Interviewer: Let's begin with the two proteins. The target is a DUF6318 domain-containing protein from Actinomyces, possibly just one domain of it.
Target sequence: MDEESARGATGSVQYFLELYRYAYMTGDTTELAAMSEDGCVFCNSVVDRVNQLHKDGGWAQKWDQTVTNVRYYDKLEGYDYSRIEATIDYGEMTSYSGGTWKATTVPPTEGQKIRFAIRYTNGRWMIREGEVLS
Starting nanobody: QVQLVESGGGSVQAGGSLRLSCAASGSDLYVLLMGWYRQAPGKQRELVAAINSDGLTKYADFVKGRFTISRDNAKNTVYLQMNSLKPEDTAVYYCKALIRPSPDSKTSYHYWGQGTQVTVSS

Co-folded model of the target and the binder:
């Protein structure tokens, strides 16, 4: 994960996805934010949504997620970032409000694709941006 | 039909311990959340502790490590171990659960226990 290689980049994206789920379950966005660049709109929106959920005492139940495919694309000439396309299967996702325990359930999604722009900075891979493709 | 059956309340001296239990009765239940609320005379009902089906817990600030919530998913039962009890903990304690009452249900419902009195003497 800390290697400056396709394997290190791929491992970092998989770790980011684990931190994404962890943040929703616990409200702890510290590690997710630490591997995210300040300009990452996708990352910042996740932090904001997690904070809003947990501000009211809400939480999310652990959901199943499986990365079924990962493709690494090396930097294009003139660019300082690589790209990773991850294909993810999600199980049912349930969250609860803190005040009333109102459950909100999102049905399973198969084959969701997210493209990550990532770059190696100071000995680690940082998430520059994310985009849901499908 | 789903019922919550509470037990374990009573009177103790300050510094004592009690263990509350609450079982959800019914077949084929999926219990999403269980927890405890309390209500002292003249006050609003307030959360004490909750636990979800993954075992993650939340505690009110006033608990400060004195109480521990746990659950036995096979028995659909939640427990509240209450240690270092103070007179301020005197209240009626209510079990609350969020449950899908059948395997085909996509709807969850809130259920409350009848309440059990906890009295802590100085």
């Amino acid at each position: 994960m800390d290697e400056e290689s396709a394997r290190g980049a791929t491992g970092s994206v998989q770790y980011f996805l684990e931190l994404y789920r962890y943040a929703y379950m616990t409200g702890d966005t510290t590690e997710l934010a630490a591997m995210s660049e300040d300009g990452c709109v996708f990352c910042n929106s996740v932090v904001d949504r997690v904070n809003q959920l947990h501000k009211d005492g809400g939480w999310a139940q652990k959901w199943d997620q499986t990365v079924t495919n990962v493709r690494y694309y090396d930097k294009l000439e003139g660019y300082d970032y690589s790209r990773i396309e991850a294909t993810i299967d999600y199980g049912e996702m349930t969250s609860y409000s803190g005040g009333t325990w109102k459950a909100t359930t999102v049905p399973p999604t198969e084959g969701q694709k997210i493209r990550f722009a990532i770059r190696y900075t100071n000995g680690r891979w940082m998430i520059r941006e994310g985009e849901v493709l499908s | 039909q789903v019922q919550l059956v509470e037990s374990g309340g009573g009177s103790v001296q300050a510094g004592g311990s009690l263990r509350l239990s609450c079982a959800a009765s019914g077949s084929d239940l999926y219990v999403l959340l269980m927890g405890w609320y309390r209500q002292a005379p003249g006050k609003q009902r307030e959360l004490v502790a909750a636990i979800n089906s993954d075992g993650l817990t939340k505690y009110a600030d006033f608990v400060k490590g004195r109480f521990t919530i746990s659950r036995d998913n096979a028995k659909n039962t939640v427990y509240l171990q209450m240690n270092s009890l103070k007179p301020e903990d005197t209240a009626v304690y209510y079990c609350k659960a969020l449950i899908r009452p059948s395997p085909d249900s996509k709807t969850s419902y809130h259920y409350w226990g009848q309440g059990t009195q906890v009295t802590v003497s100085s």
How does that starting design sit on the target?

Designer: No placement can be trusted. The modelled complex doesn't settle into a confident pose, so I can't say which binder residue meets which target residue. Everything we discuss, structures and effects alike, is computed from modelled interfaces; none of it is measured in an experiment. Each round changes the best design so far, which I call the parent sequence.

Interviewer: The first round combines M34V and G35M in CDR1 with D54L in CDR2. How would the predicted affinity compare with the parent sequence?

Designer: The old residues have no dependable contacts to report. The prediction is lower affinity than the parent sequence, which therefore stays as it is. The new pose is no clearer, so the contacts don't explain the drop. D54L does swap a charged side chain for a greasy one, but three substitutions move together and none can be singled out.

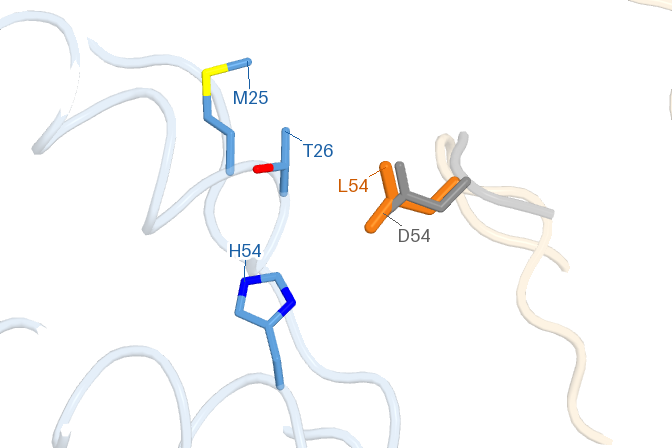
Close-up of D54L near target residues M25, T26 and H54, with the old side chain gray, the new one orange and the target blue; the old binder is laid onto the new pose. Dashes in these pictures mark polar contacts in a single prediction; the discussion ignores those that don't recur across predictions.

Interviewer: Next come L33F in CDR1, L56K in CDR2 and H110G in CDR3, all at once. Is the predicted effect positive, negative or null?

Designer: Again, the old contacts are unknown. The predicted effect is negative, and the parent sequence is kept. No reliable contacts appear for F33, K56 or G110 either, so the model offers no reason and no way to divide the blame.

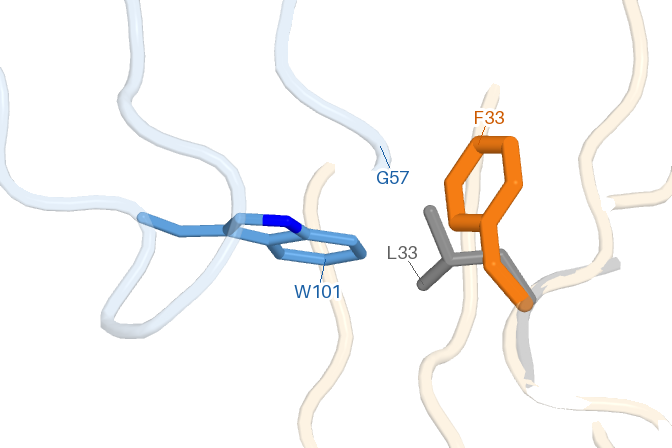
Close-up of L33F near target residues G57 and W101, with the old binder laid onto the new pose.

Interviewer: Now a single substitution in CDR3, S108R. Does it impair predicted binding?

Designer: S108 is a small polar residue with no trustworthy contacts in the parent. The answer is no: binding is predicted to improve, and S108R is carried forward. The model now commits to a pose, in which the binder's R108 hydrogen-bonds to the target's Y96 and lies against A103. A likely reason is that arginine is long and polar enough to make contacts that serine is too short to make.

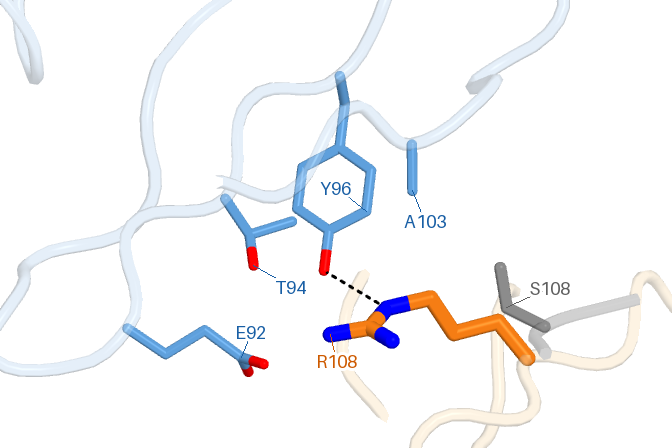
Close-up of S108R near target residues E92, T94, Y96 and A103.

Interviewer: With a pose to read, what about L33G? How does its predicted affinity compare?

Designer: L33, in CDR1, rests against three aromatic target residues: W59, Y96 and W101. The prediction is lower affinity than the parent sequence, so L33 stays. The confident pose disappears too. Glycine has no side chain to fill that greasy contact, which probably accounts for the loss.

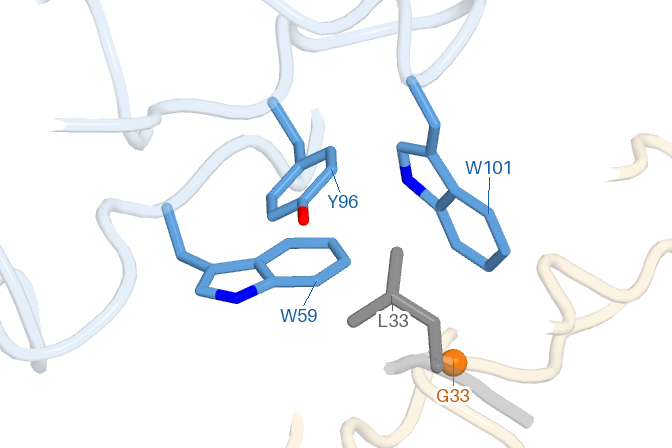
Close-up of L33G near target residues W59, Y96 and W101.

Interviewer: The following round joins L33S, K58R in CDR2 and K96L in CDR3. Positive, negative or null?

Designer: L33 has the aromatic contacts I just described. The binder's K58 hydrogen-bonds to the target's H54 and to the backbone of G58, and packs against G57 and W59. K96 hydrogen-bonds to the backbone of T100 and lies along W101. The predicted effect is strongly negative, and all three substitutions are dropped. No confident contacts remain. Three contact residues change together, so this round can't say which matters most.

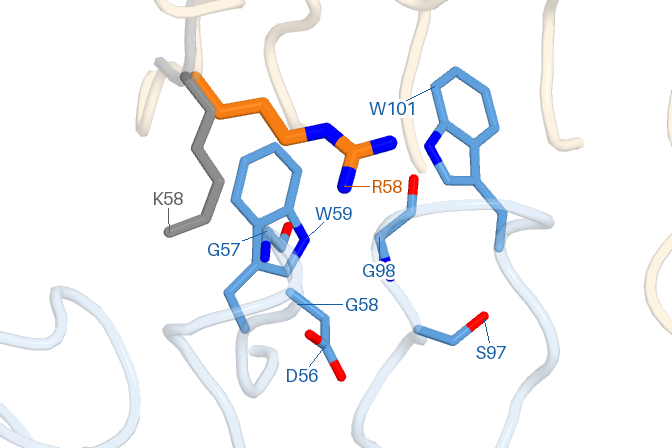
Close-up of K58R near target residues G57, G58, W59 and W101, with the variant laid onto the earlier design's pose.

Interviewer: Then take K96L alone. Does it impair predicted binding?

Designer: The old lysine's contacts are those with T100 and W101. Yes, binding is predicted to be badly impaired, and K96 stays. The pose is lost as well. Leucine could still offer a greasy surface to W101, but it has neither the charge nor the hydrogen-bonding group of lysine, and that is the likely problem.

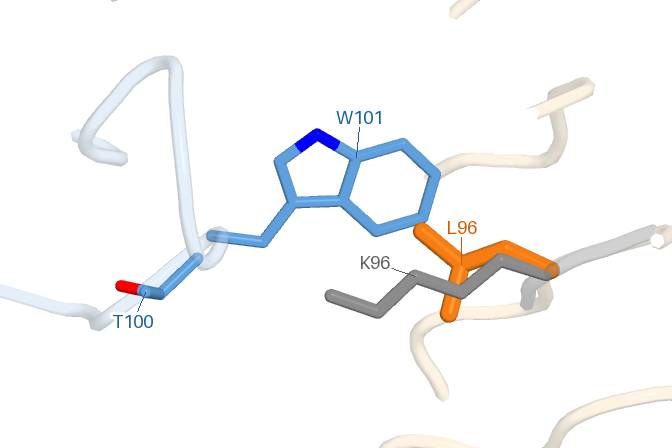
Close-up of K96L near target residues T100 and W101, with the variant laid onto the earlier design's pose.

Interviewer: Another trio: D54Y in CDR2, with A97L and L98Y in CDR3. How does the predicted affinity compare?

Designer: The binder's D54 touches M25 and hydrogen-bonds to the backbone of K62. A97 only grazes W101, while L98 packs against Y96 and W101. The prediction is far lower affinity than the parent sequence, which is retained. None of the new side chains has a dependable contact. All three are larger than what they replace, so crowding is possible, but the round doesn't isolate a culprit.

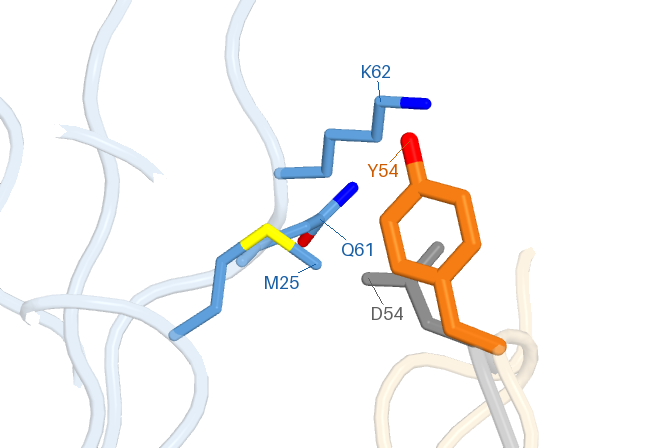
Close-up of D54Y near target residues M25, Q61 and K62, with the variant laid onto the earlier design's pose.

Interviewer: What about G35I in CDR1? Positive, negative or null?

Designer: G35 makes only slight contact with the target's W101. Even so, the predicted effect is strongly negative, and the glycine stays. I35 has no confident contacts. The likely reason is size: isoleucine brings bulk to a spot where the parent has no side chain at all.

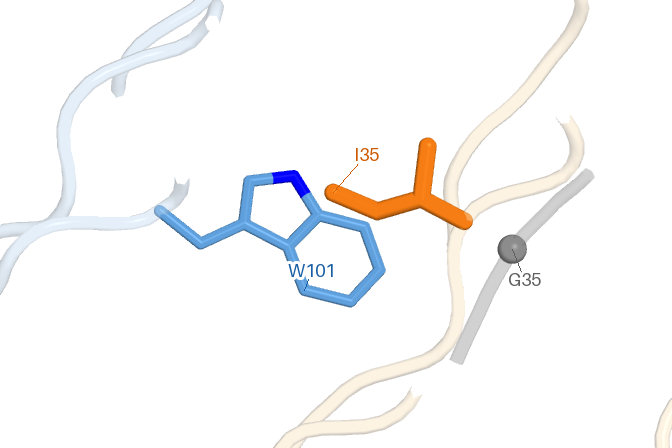
Close-up of G35I near target residue W101, with the variant laid onto the earlier design's pose.

Interviewer: And L98D in CDR3, on its own? Does that impair predicted binding?

Designer: L98 sits against the target's Y96 and W101. Yes, binding is predicted to be severely impaired, and L98 is kept. The interface no longer resolves. Aspartate puts a negative charge where a greasy side chain had met two aromatic ones, a poor exchange in all likelihood.

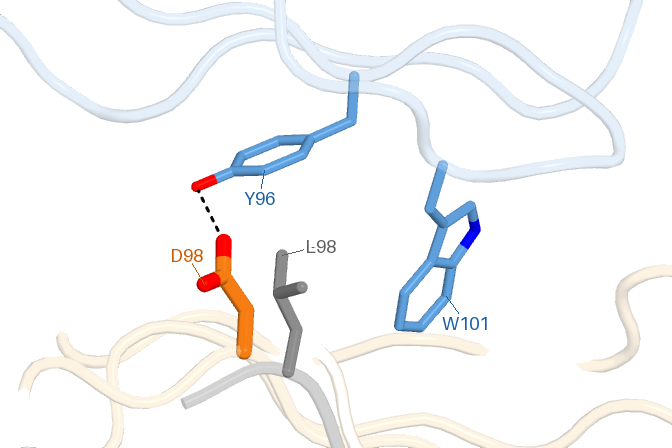
Close-up of L98D near target residues Y96 and W101.

Interviewer: The next round has G35S, K96M and R108H together. How does predicted affinity compare?

Designer: G35 grazes W101, K96 holds the backbone of T100 and packs on W101, and R108 bonds to Y96 and leans on A103. The prediction is much lower affinity than the parent sequence, and nothing is carried forward. The replacements have no reliable contacts. Methionine lacks lysine's charge, which may contribute, but the shares of the serine and the histidine can't be separated from it.

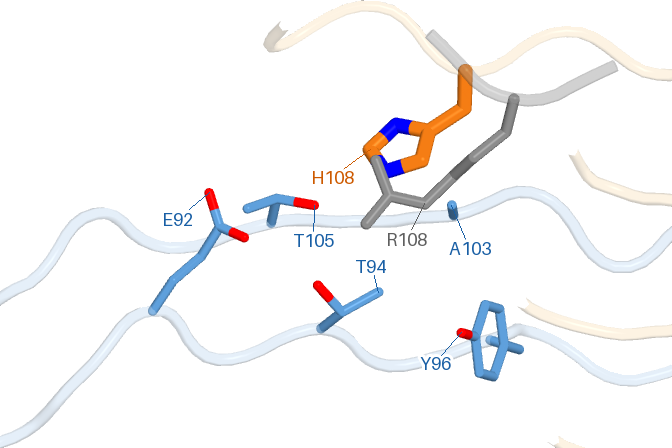
Close-up of R108H near target residues T94, Y96, A103 and T105.

Interviewer: Back to CDR2, with K58F alone. Positive, negative or null?

Designer: K58 bonds to the target's H54 and to the backbone of G58, and packs on G57 and W59. The predicted effect is negative, so the lysine remains. F58 has no confident placement. Phenylalanine is aromatic and could suit W59, but its side chain can't form hydrogen bonds like lysine's, which probably costs more than it gains.

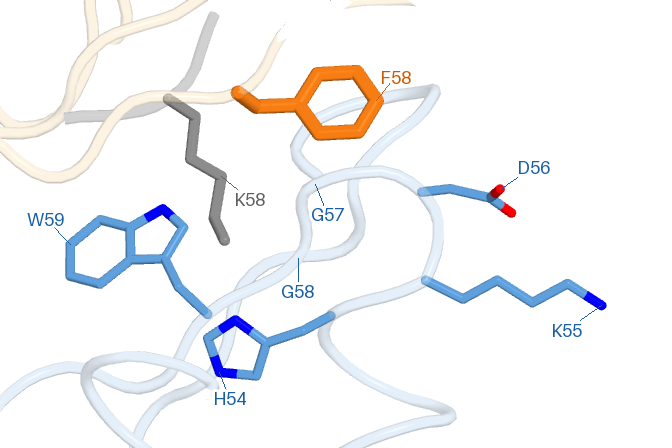
Close-up of K58F near target residues H54, G57, G58 and W59.

Interviewer: Now L33Y, K96E and K106I in one round. Does the set impair predicted binding?

Designer: L33 packs on W59, Y96 and W101; K96 bonds to the backbone of T100 and packs on W101; K106, in CDR3, has no lasting target contact. Yes, binding is predicted to be heavily impaired, and the parent sequence stands. The contacts can't be read afterwards. K96E reverses a charge at a sensitive position, a plausible contributor, though the round doesn't isolate it.

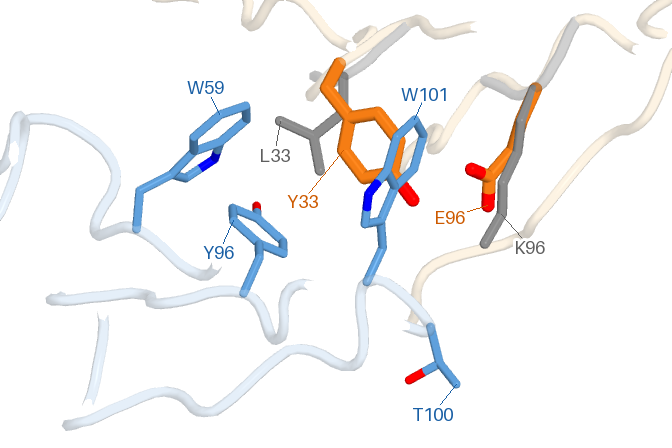
Close-up of L33Y and K96E near target residues W59, Y96, T100 and W101, with the variant laid onto the earlier design's pose.

Interviewer: Position 33 again, this time L33I. How does the predicted affinity compare?

Designer: The old leucine covers W59, Y96 and W101. The prediction is much higher affinity than the parent sequence, and L33I is carried forward. I33 meets the same three residues, while the binder's K96 gains a hydrogen bond to the backbone of the target's G99. That gain may help, but the contacts don't really explain so large an effect from two greasy side chains of equal size.

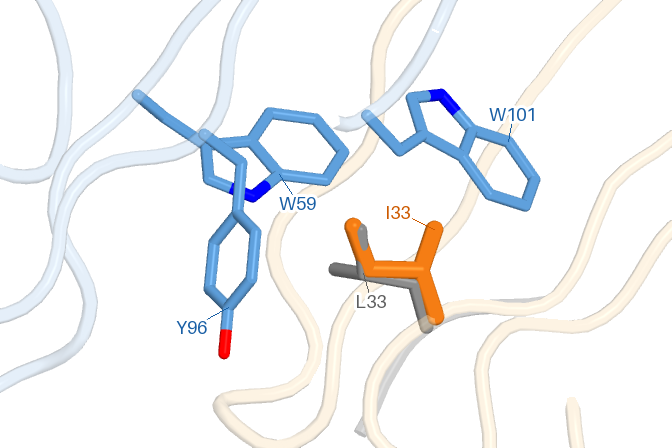
Close-up of L33I near target residues W59, Y96 and W101.

Interviewer: And I33W, from that new parent? Positive, negative or null?

Designer: I33 packs on the same aromatic trio. The predicted effect is strongly negative, and isoleucine stays. The confident pose goes with it. Tryptophan is greasy too, but much larger, so the likely trouble is lack of room.

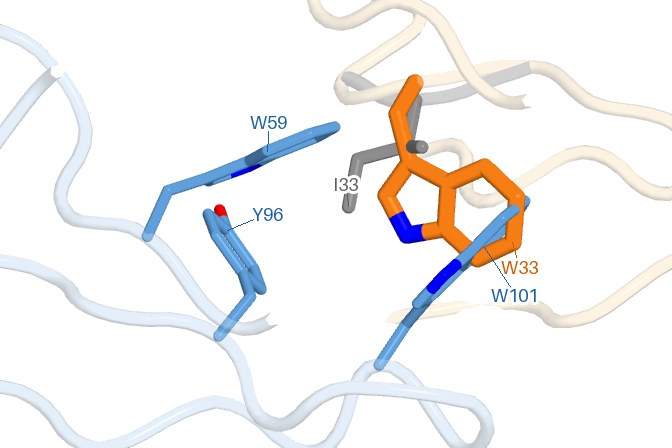
Close-up of I33W near target residues W59, Y96 and W101, with the variant laid onto the earlier design's pose.

Interviewer: P101L in CDR3? Does it impair predicted binding?

Designer: The binder's P101 has no steady contact with the target. No, predicted binding is left about where it was, and the substitution isn't carried forward. L101 makes no steady contact either, which fits the lack of effect.

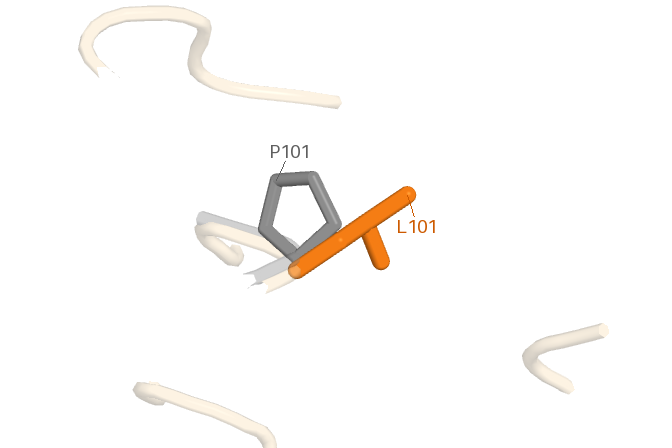
Close-up of P101L, with no target residue close enough to be drawn.

Interviewer: T107E, also in CDR3. How does predicted affinity compare?

Designer: T107 has no steady target contact. The prediction is affinity comparable to the parent sequence, which is left unchanged. E107 doesn't touch the target either. The neighbouring K106 of the binder does gain a salt bridge with the target's E92, yet that brings no clear predicted benefit.

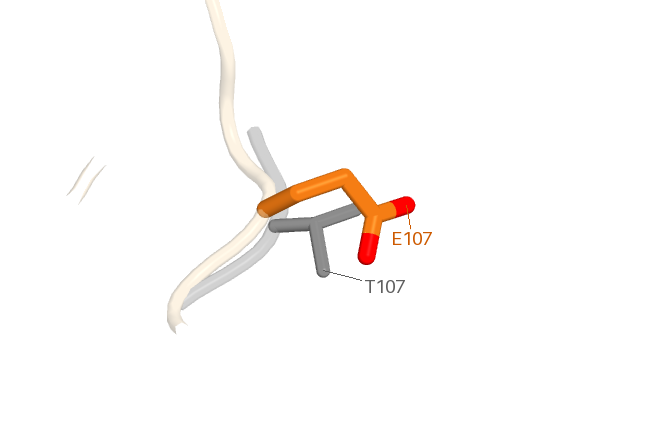
Close-up of T107E, with no target residue close enough to be drawn.

Interviewer: Next, L56I in CDR2 with I99L and D104S in CDR3. Positive, negative or null?

Designer: L56 packs on the target's M25 and T26; I99 and D104 have no steady contacts. The predicted effect is positive, and all three are carried forward. I56 keeps T26 but loses M25, and the other two still make no steady contact. The contacts don't explain the gain, and it can't be assigned to any one substitution.

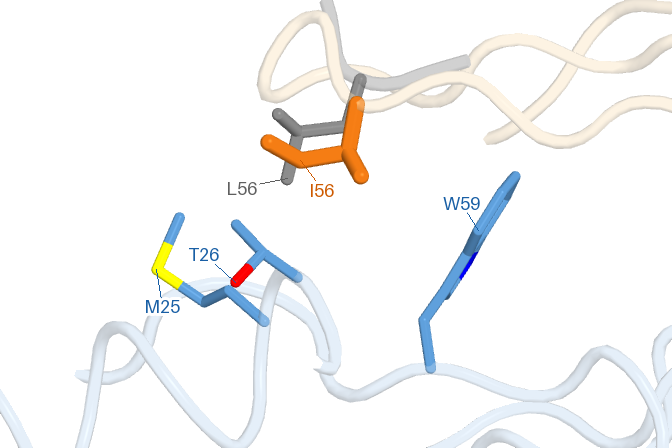
Close-up of L56I near target residues M25, T26 and W59.

Interviewer: So which sequence comes out best overall?

Designer: That one, with L33I, L56I, I99L, D104S and S108R relative to the start. It is predicted to bind far better than the starting design, in a confident pose.
Final sequence: QVQLVESGGGSVQAGGSLRLSCAASGSDLYVLIMGWYRQAPGKQRELVAAINSDGITKYADFVKGRFTISRDNAKNTVYLQMNSLKPEDTAVYYCKALLRPSPSSKTRYHYWGQGTQVTVSS

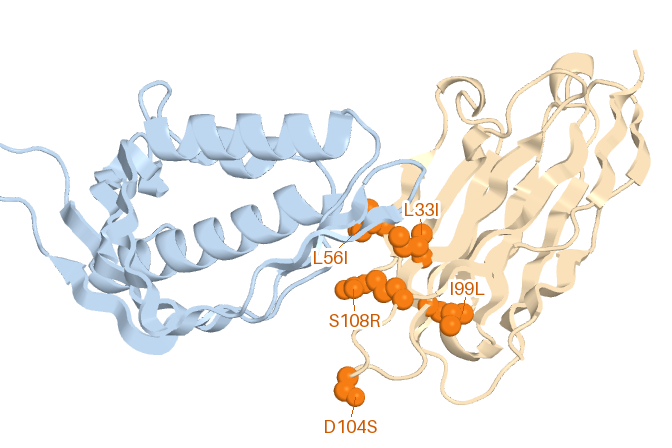
The whole final complex, with the target pale blue, the binder pale orange, and the side chains that differ from the start shown as orange spheres.

Interviewer: What does this target want from a binder?

Designer: The predictions favor a greasy centre with polar contacts around it. The target's W59, Y96 and W101 form the aromatic surface. Position 33 wants a mid-sized greasy side chain, isoleucine above leucine; glycine is too little and tryptophan too much. Position 98 wants to stay greasy, since aspartate fails there in the model.

Lysine is favored at 96 and 58, where leucine and phenylalanine, respectively, lose out. Arginine is favored over serine at 108. Position 35 is best left as glycine, with isoleucine the clearest warning against bulk.

Some lessons are softer. D54 contacts M25 and K62, but its replacements were only modelled alongside other changes. Isoleucine at 56 arrives in a favorable trio, so its own value is open. Y30, Y37 and N52 also touch the target in the final model, but no round tests them. Positions 101 and 107 tolerate the one change each receives, so they look like poor places to seek large gains. Whether any of these designs really binds remains unknown.